The target was a TlpA family protein disulfide reductase from Bacteroides.

Target sequence: MKDTAGKEWGNAEVSGRPMVLNFWYTSCGPCIGEMPELNKWVELYPDVTYLATTFDSAAQIKKIVESRPFRFTQIADELFFFDTFHVSGMPVTILTDKKGIIRHIEEGTGMAKLRYMTDLLKRMVEE

Starting nanobody, numbered sequentially along the chain: EVQLQASGGGFVQPGGSLRLSCAASGSLSGFNAIGWFRQAPGKEREFVSAISTSRSGTSYYADSVKGRFTISRDNSKNTVYLQMNSLRAEDTATYYCAPAVIVGSLILQDYWGQGTQVTVSS

Co-folded model of the target and the binder:
Amino acid sequence: MKDTAGKEWGNAEVSGRPMVLNFWYTSCGPCIGEMPELNKWVELYPDVTYLATTFDSAAQIKKIVESRPFRFTQIADELFFFDTFHVSGMPVTILTDKKGIIRHIEEGTGMAKLRYMTDLLKRMVEE
Amino acid sequence: EVQLQASGGGFVQPGGSLRLSCAASGSLSGFNAIGWFRQAPGKEREFVSAISTSRSGTSYYADSVKGRFTISRDNSKNTVYLQMNSLRAEDTATYYCAPAVIVGSLILQDYWGQGTQVTVSS
Repeated sequence: MKDTAGKEWGNAEVSGRPMVLNFWYTSCGPCIGEMPELNKWVELYPDVTYLATTFDSAAQIKKIVESRPFRFTQIADELFFFDTFHVSGMPVTILTDKKGIIRHIEEGTGMAKLRYMTDLLKRMVEE
Repeated sequence: EVQLQASGGGFVQPGGSLRLSCAASGSLSGFNAIGWFRQAPGKEREFVSAISTSRSGTSYYADSVKGRFTISRDNSKNTVYLQMNSLRAEDTATYYCAPAVIVGSLILQDYWGQGTQVTVSS
């Protein structure tokens, strides 16, 4: 996968650090609504890889993030995940540990879900 | 909750073949693939192969095994196979199967249980 700045992101690029992989789209109200809380993670835990992926274009992302900060690395035009999953529960957030093992997959959002993921992210950073 | 059990390892001479089996039980909800991974002593875990759980069953391979290994799925037995041909000493490792998520060139794995040992030695 390439981010909007042209950097390639594969397993070698994410290895050795916890990762948060967020799946969203620009017309997803709940996705946008959680961004302030996700941005706090970037500030609190800078030694984590934060990737946001969407099927939307880089131009559509830019239009949203100019007024609604989203401090994750942006990956545009990603269709494979969205074609292979039943996408009824957006956003989707995947947390992986330093060894690259999936520790949690969250469908949807809300304060209880964000709290759970925040507690897990803290634990993964300290491991 | 999905449970995957790897089996079929053994000792084989260079150039030989083995077939590994990954028997699945439970649900793969939240995953779009089943993957094979391996770890040699003192080395990091390495991706080997994966097969999508979609009807198409798209197969993925690490460059080091392309042309030598073939992944397949038998839905009637809920089992994924890894056919390993033209084995080399560097293929010696413990092999694990695990649920996986494939996103572009990114292949993410769930926790895996016990593996099956493959030893390639003359």

All structures, and all judgments of whether binding rose, fell or held, were computed rather than measured.

The first round combined N32M/V103L/G104I. N32 in CDR1 had hydrogen-bonded to target T84 and rested against F85. In CDR3, V103 had nestled among target M1, F23, E78 and F81, while G104 only grazed the surface. With the starting design as the baseline, the mutations sharply lowered predicted affinity. The variant could not be placed reliably on the target. Crowding in CDR3 or loss of the hydrogen bond could have been responsible, but no single mutation could be blamed.

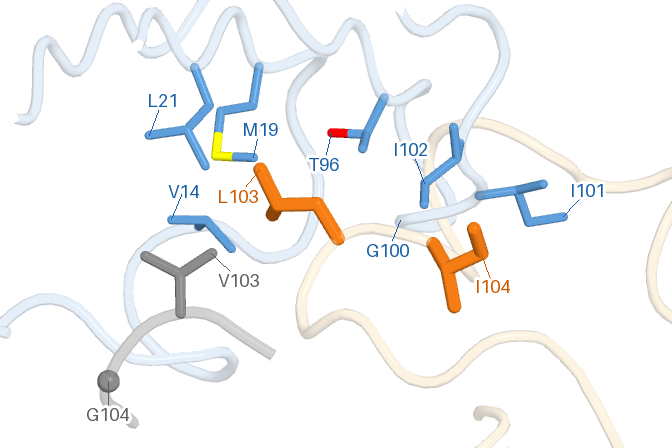
V103L/G104I overlaid on the earlier pose near target V14, M19, L21 and I102, with old side chains gray, new ones orange and target residues blue. Each close-up shows one of several predicted models, with close polar atoms joined by dashes; only those that persist from model to model count as bonds in the text.

Round two tested L106D in CDR3, where the leucine had lain against target M1, G10, N11, V14 and M19. The model indicated severely impaired binding and gave no dependable pose. Burying a carboxylate among largely nonpolar neighbors is costly, which probably explained the loss.

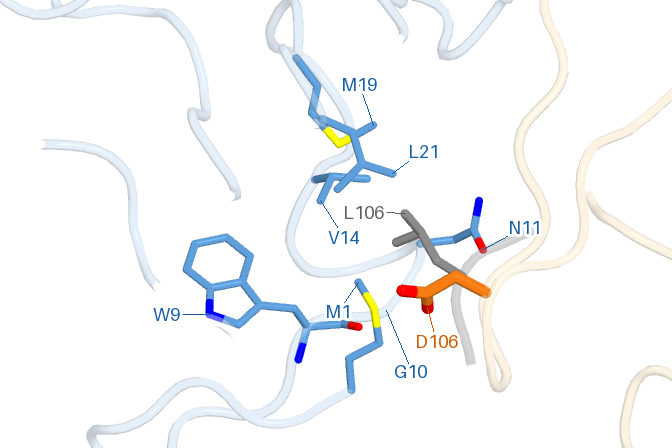
L106D overlaid on the earlier pose, beside target M1, N11, V14 and M19.

Next came I102M, at a CDR3 residue that had leaned on target F80. In this variant, the predicted interaction was preserved. Methionine kept the F80 contact, suggesting that another nonpolar chain could do the same job, although binder S105 lost its hydrogen bond to the backbone of target W9. The starting sequence remained the working design.

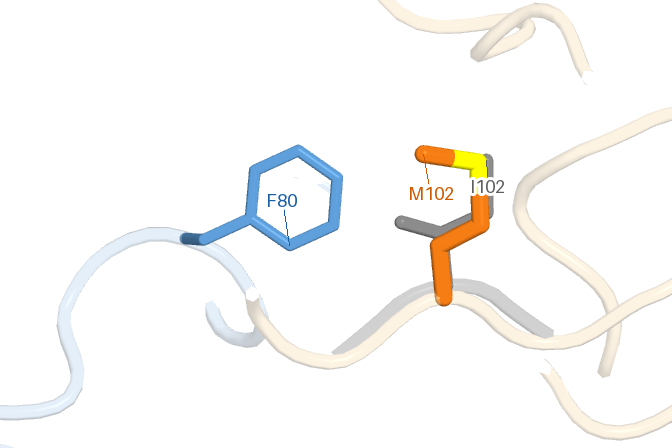
I102M beside target F80.

Round four made three CDR3 mutations, I102Y/G104H/D110R. Binder I102 had touched target F80, G104 had skimmed M1, E78 and F80, and D110 had brushed target I101 and I102. Relative to the working design, the set lowered predicted affinity. Y102 still met F80, H104 contacted M1 and hydrogen-bonded to E78, and R110 lay against target I102. However, framework R45 lost its hydrogen bond to the backbone of target K99. The bulkier residues may have shifted the binder, and their added contacts did not earn them a place.

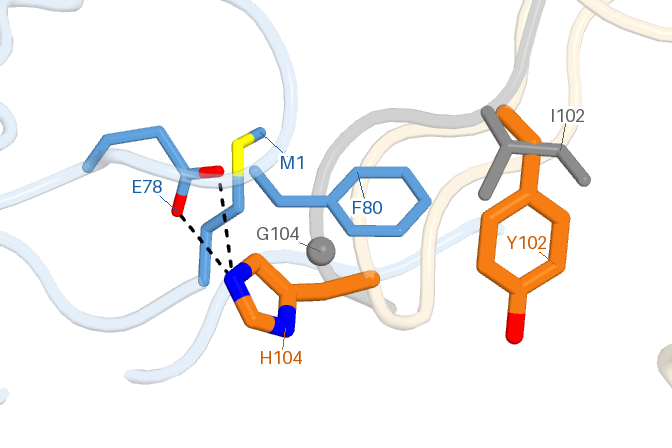
I102Y/G104H with target M1, E78 and F80.

Round five tried Y111G, removing a CDR3 ring that had only brushed target I101 and I102. The model reported improved binding, and the variant became the working design. G111 stayed marginally in touch with target I101, while binder N32 and V101 lost their packing against target F85. These contacts did not explain the gain, though glycine may have let the loop settle differently.

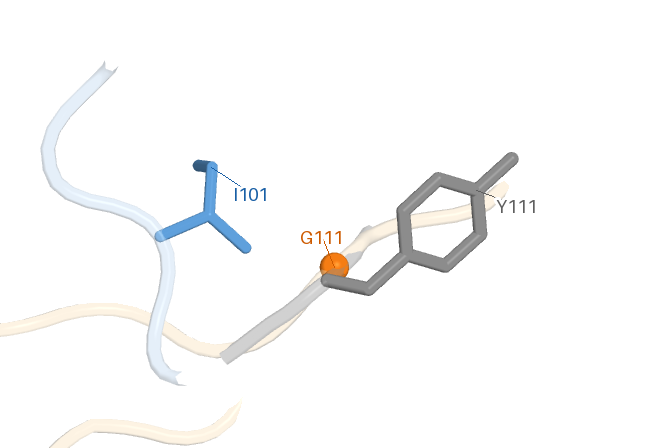
Y111G near target I101.

Round six introduced L108A in CDR3, where the leucine had sat among target M19, T96 and I102. The computed interaction was greatly weakened, with no trustworthy pose remaining. Alanine was probably too short to fill this mostly hydrophobic site, and the leucine was kept.

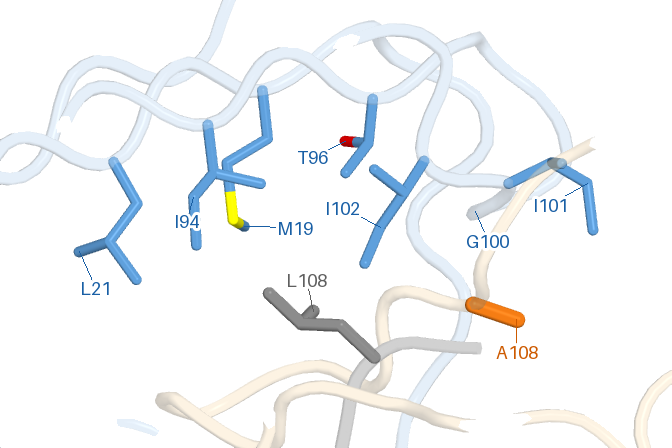
L108A with target M19, L21, T96 and I102.

Round seven examined I107H. This CDR3 isoleucine had hydrogen-bonded to target N11 through its backbone. Against the working design, the mutation cut predicted affinity steeply and left the pose uncertain. Histidine has the same backbone groups, so that bond alone could not account for the result. The branched, nonpolar side chain may have helped to shape the loop.

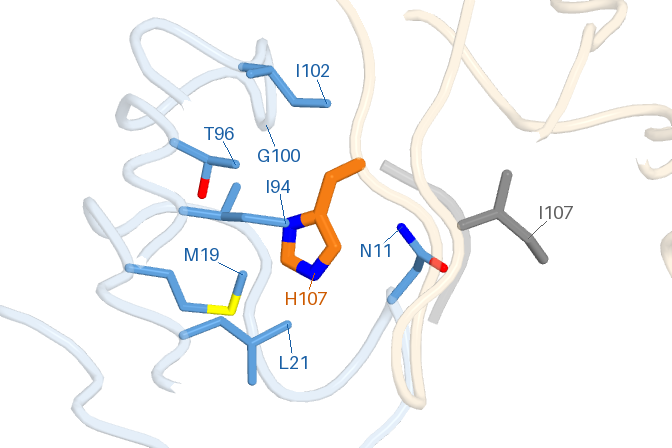
I107H overlaid on the earlier pose, near target N11, M19, L21 and I102.

Round eight made D110G, at the CDR3 aspartate on the fringe of target I101 and I102. The model pointed to greatly improved binding, and D110G joined Y111G in the working design. Glycine touched the same residues just as lightly, so new packing was not the explanation. Removing a charge beside nonpolar side chains, or freeing the backbone, may have helped.

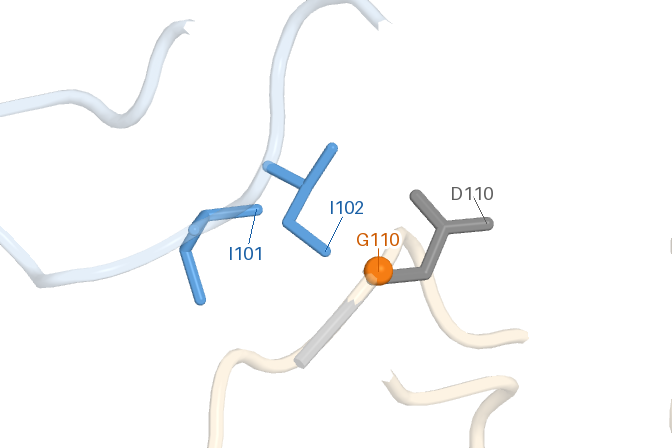
D110G beside target I101 and I102.

Round nine turned to CDR2 with S52T, where the serine had made no consistent contact with the target. The modelled interaction was maintained. T52 grazed target F80, binder T53 gained a hydrogen bond to target H86, and binder V101 regained target F85. These additions were apparently too peripheral to matter, and the mutation was not carried forward.

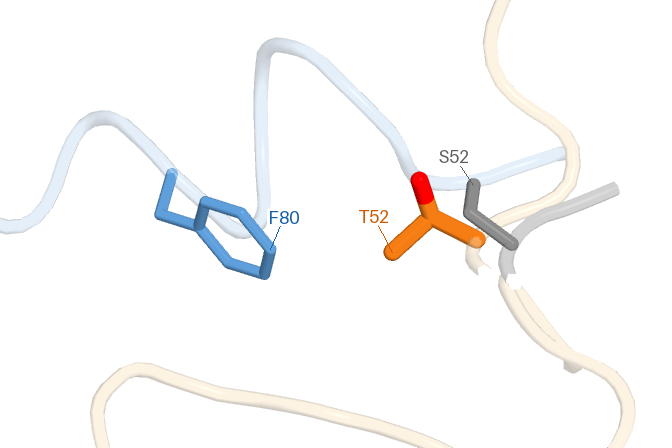
S52T near target F80.

Round ten tested N32Y in CDR1, where the asparagine now rested only on target T84. Predicted affinity stayed at the level of the working design. Tyrosine reached target T84, F85 and I105 and hydrogen-bonded to E107, while binder L108 picked up target I94. Meanwhile, binder F31 lost target I102 and I105, and R45 lost its bond to target K99. Gains and losses seemed to cancel, and N32 stayed.

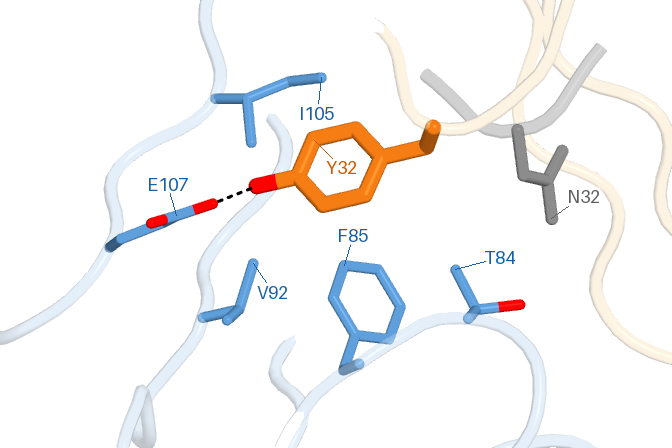
N32Y with target T84, F85, I105 and E107.

In round eleven, S105A removed a CDR3 hydroxyl. The serine had hydrogen-bonded to target E8 and to the backbone of M1 and W9. The model showed essentially unaltered binding. Alanine merely skimmed target M1, W9, G10 and N11, and binder R45 slipped off target I101. The hydrogen bonds probably offered little net benefit, since water can satisfy such groups too. The working design kept its serine.

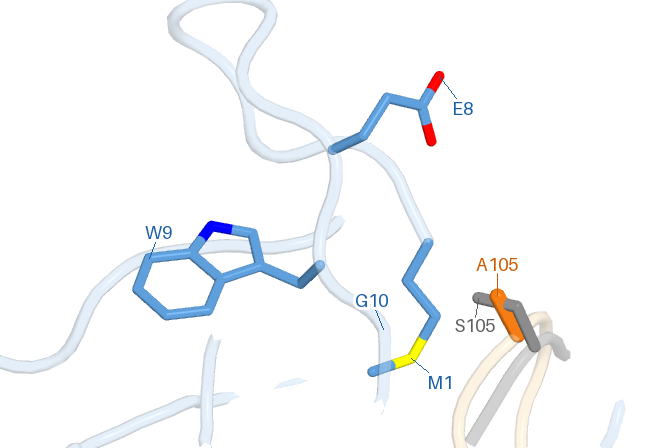
S105A beside target M1, E8, W9 and G10.

Round twelve tried V101K in CDR3, where the valine had packed against target I94 and I102. The predicted interaction was much weaker. Lysine touched target F85 and I94 but not I102. Binder R45 also lost target I101, and binder I102 lost target F80. A long, charged side chain in this hydrophobic patch likely disturbed the packing around it, so valine was retained.

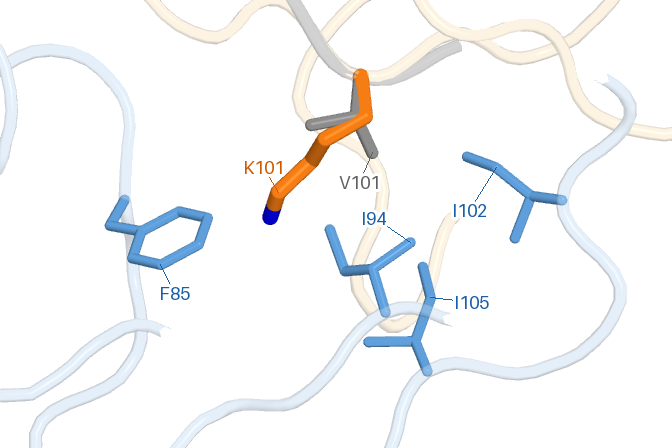
V101K among target F85, I94, I102 and I105.

Round thirteen combined G30L/F31Y/G111Y. In CDR1, G30 had grazed target F85, I105 and E107, and F31 had lain on target I102 and I105. G111 in CDR3 had only brushed target I101. With the working design as the baseline, the set raised predicted affinity and was adopted, reversing Y111G. L30 packed against target F85 and I105, Y31 kept the phenylalanine's partners, and Y111 made no lasting contact. Leucine covering nonpolar surface was a plausible source of the gain, but no variant tested it alone.

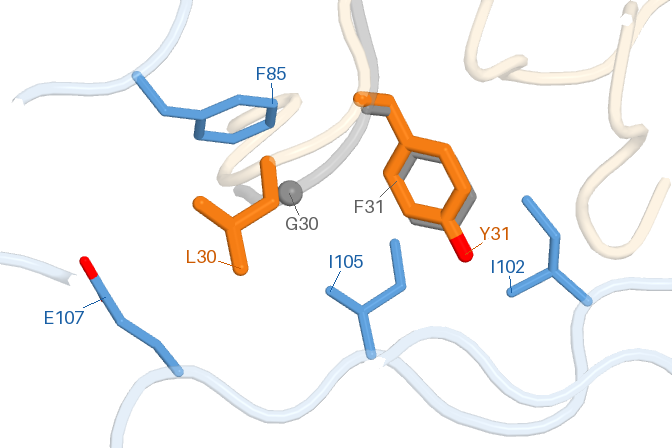
G30L/F31Y with target F85, I102, I105 and E107.

Round fourteen returned to CDR2 with S52N, the serine by then lightly touching target F80. The model found binding about unchanged. Asparagine grazed target D83, while binder Y111 met target I101 and hydrogen-bonded to R103. As with threonine, the position seemed too far toward the rim to matter, and serine remained.

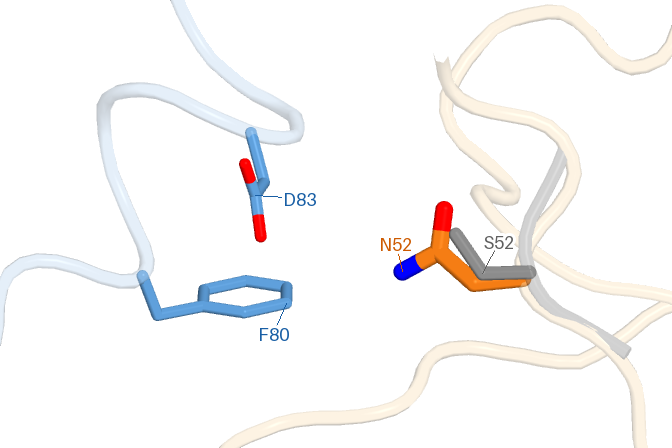
S52N near target F80 and D83.

Round fifteen shortened a CDR3 side chain with I102V, where the isoleucine had continued to lean on target F80. The computed interaction was preserved. Valine still reached F80, which, together with the methionine result, suggested some latitude in aliphatic size. The working design was left as it stood.

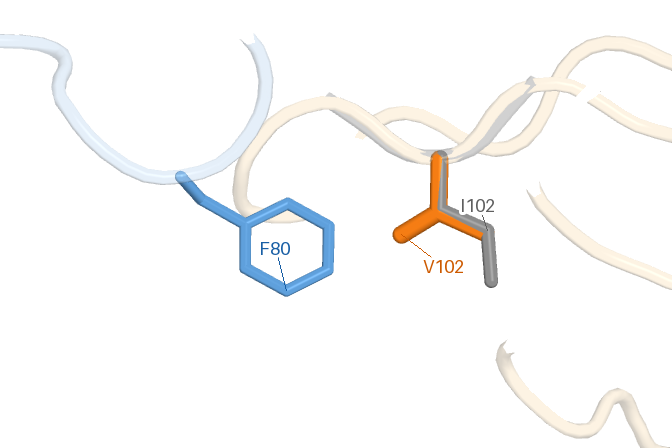
I102V beside target F80.

The best design was the one from round thirteen, carrying G30L/F31Y/D110G relative to the start. It had a confidently modelled interface and was predicted to bind far better than the starting nanobody.

Final sequence: EVQLQASGGGFVQPGGSLRLSCAASGSLSLYNAIGWFRQAPGKEREFVSAISTSRSGTSYYADSVKGRFTISRDNSKNTVYLQMNSLRAEDTATYYCAPAVIVGSLILQGYWGQGTQVTVSS

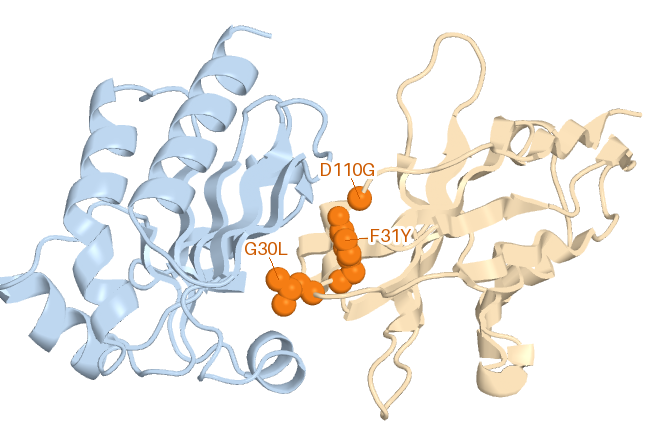
The final complex, with the target pale blue, the binder pale orange and the side chains that differ from the start as orange spheres.

The predictions favored a binder that covered this target's hydrophobic surface with CDR3. They supported valine at binder position 101 against target F81, I94 and I102, leucine at 106 against M1 and V14, and leucine at 108 against M19, T96 and I102. They also favored isoleucine at 107, whose backbone bonded to target N11. V103 sat against target F23 and F81, though it was never changed alone. Framework R45 and W112 flanked target I101, and binder Q109 paired its backbone with that of target I102.

Around this core, the predictions favored glycine over aspartate at binder position 110 and, as part of a combination, leucine at 30 and tyrosine at 31 over target I105 and its neighbors. Position 102 accepted several aliphatic residues against target F80, and positions 32, 52 and 105 tolerated the single mutations tried, with extra hydrogen bonds bringing no predicted gain. The changes to avoid were a charge at 101 or 106, a truncated side chain at 108, histidine at 107 and, less certainly, added bulk around 102 to 104.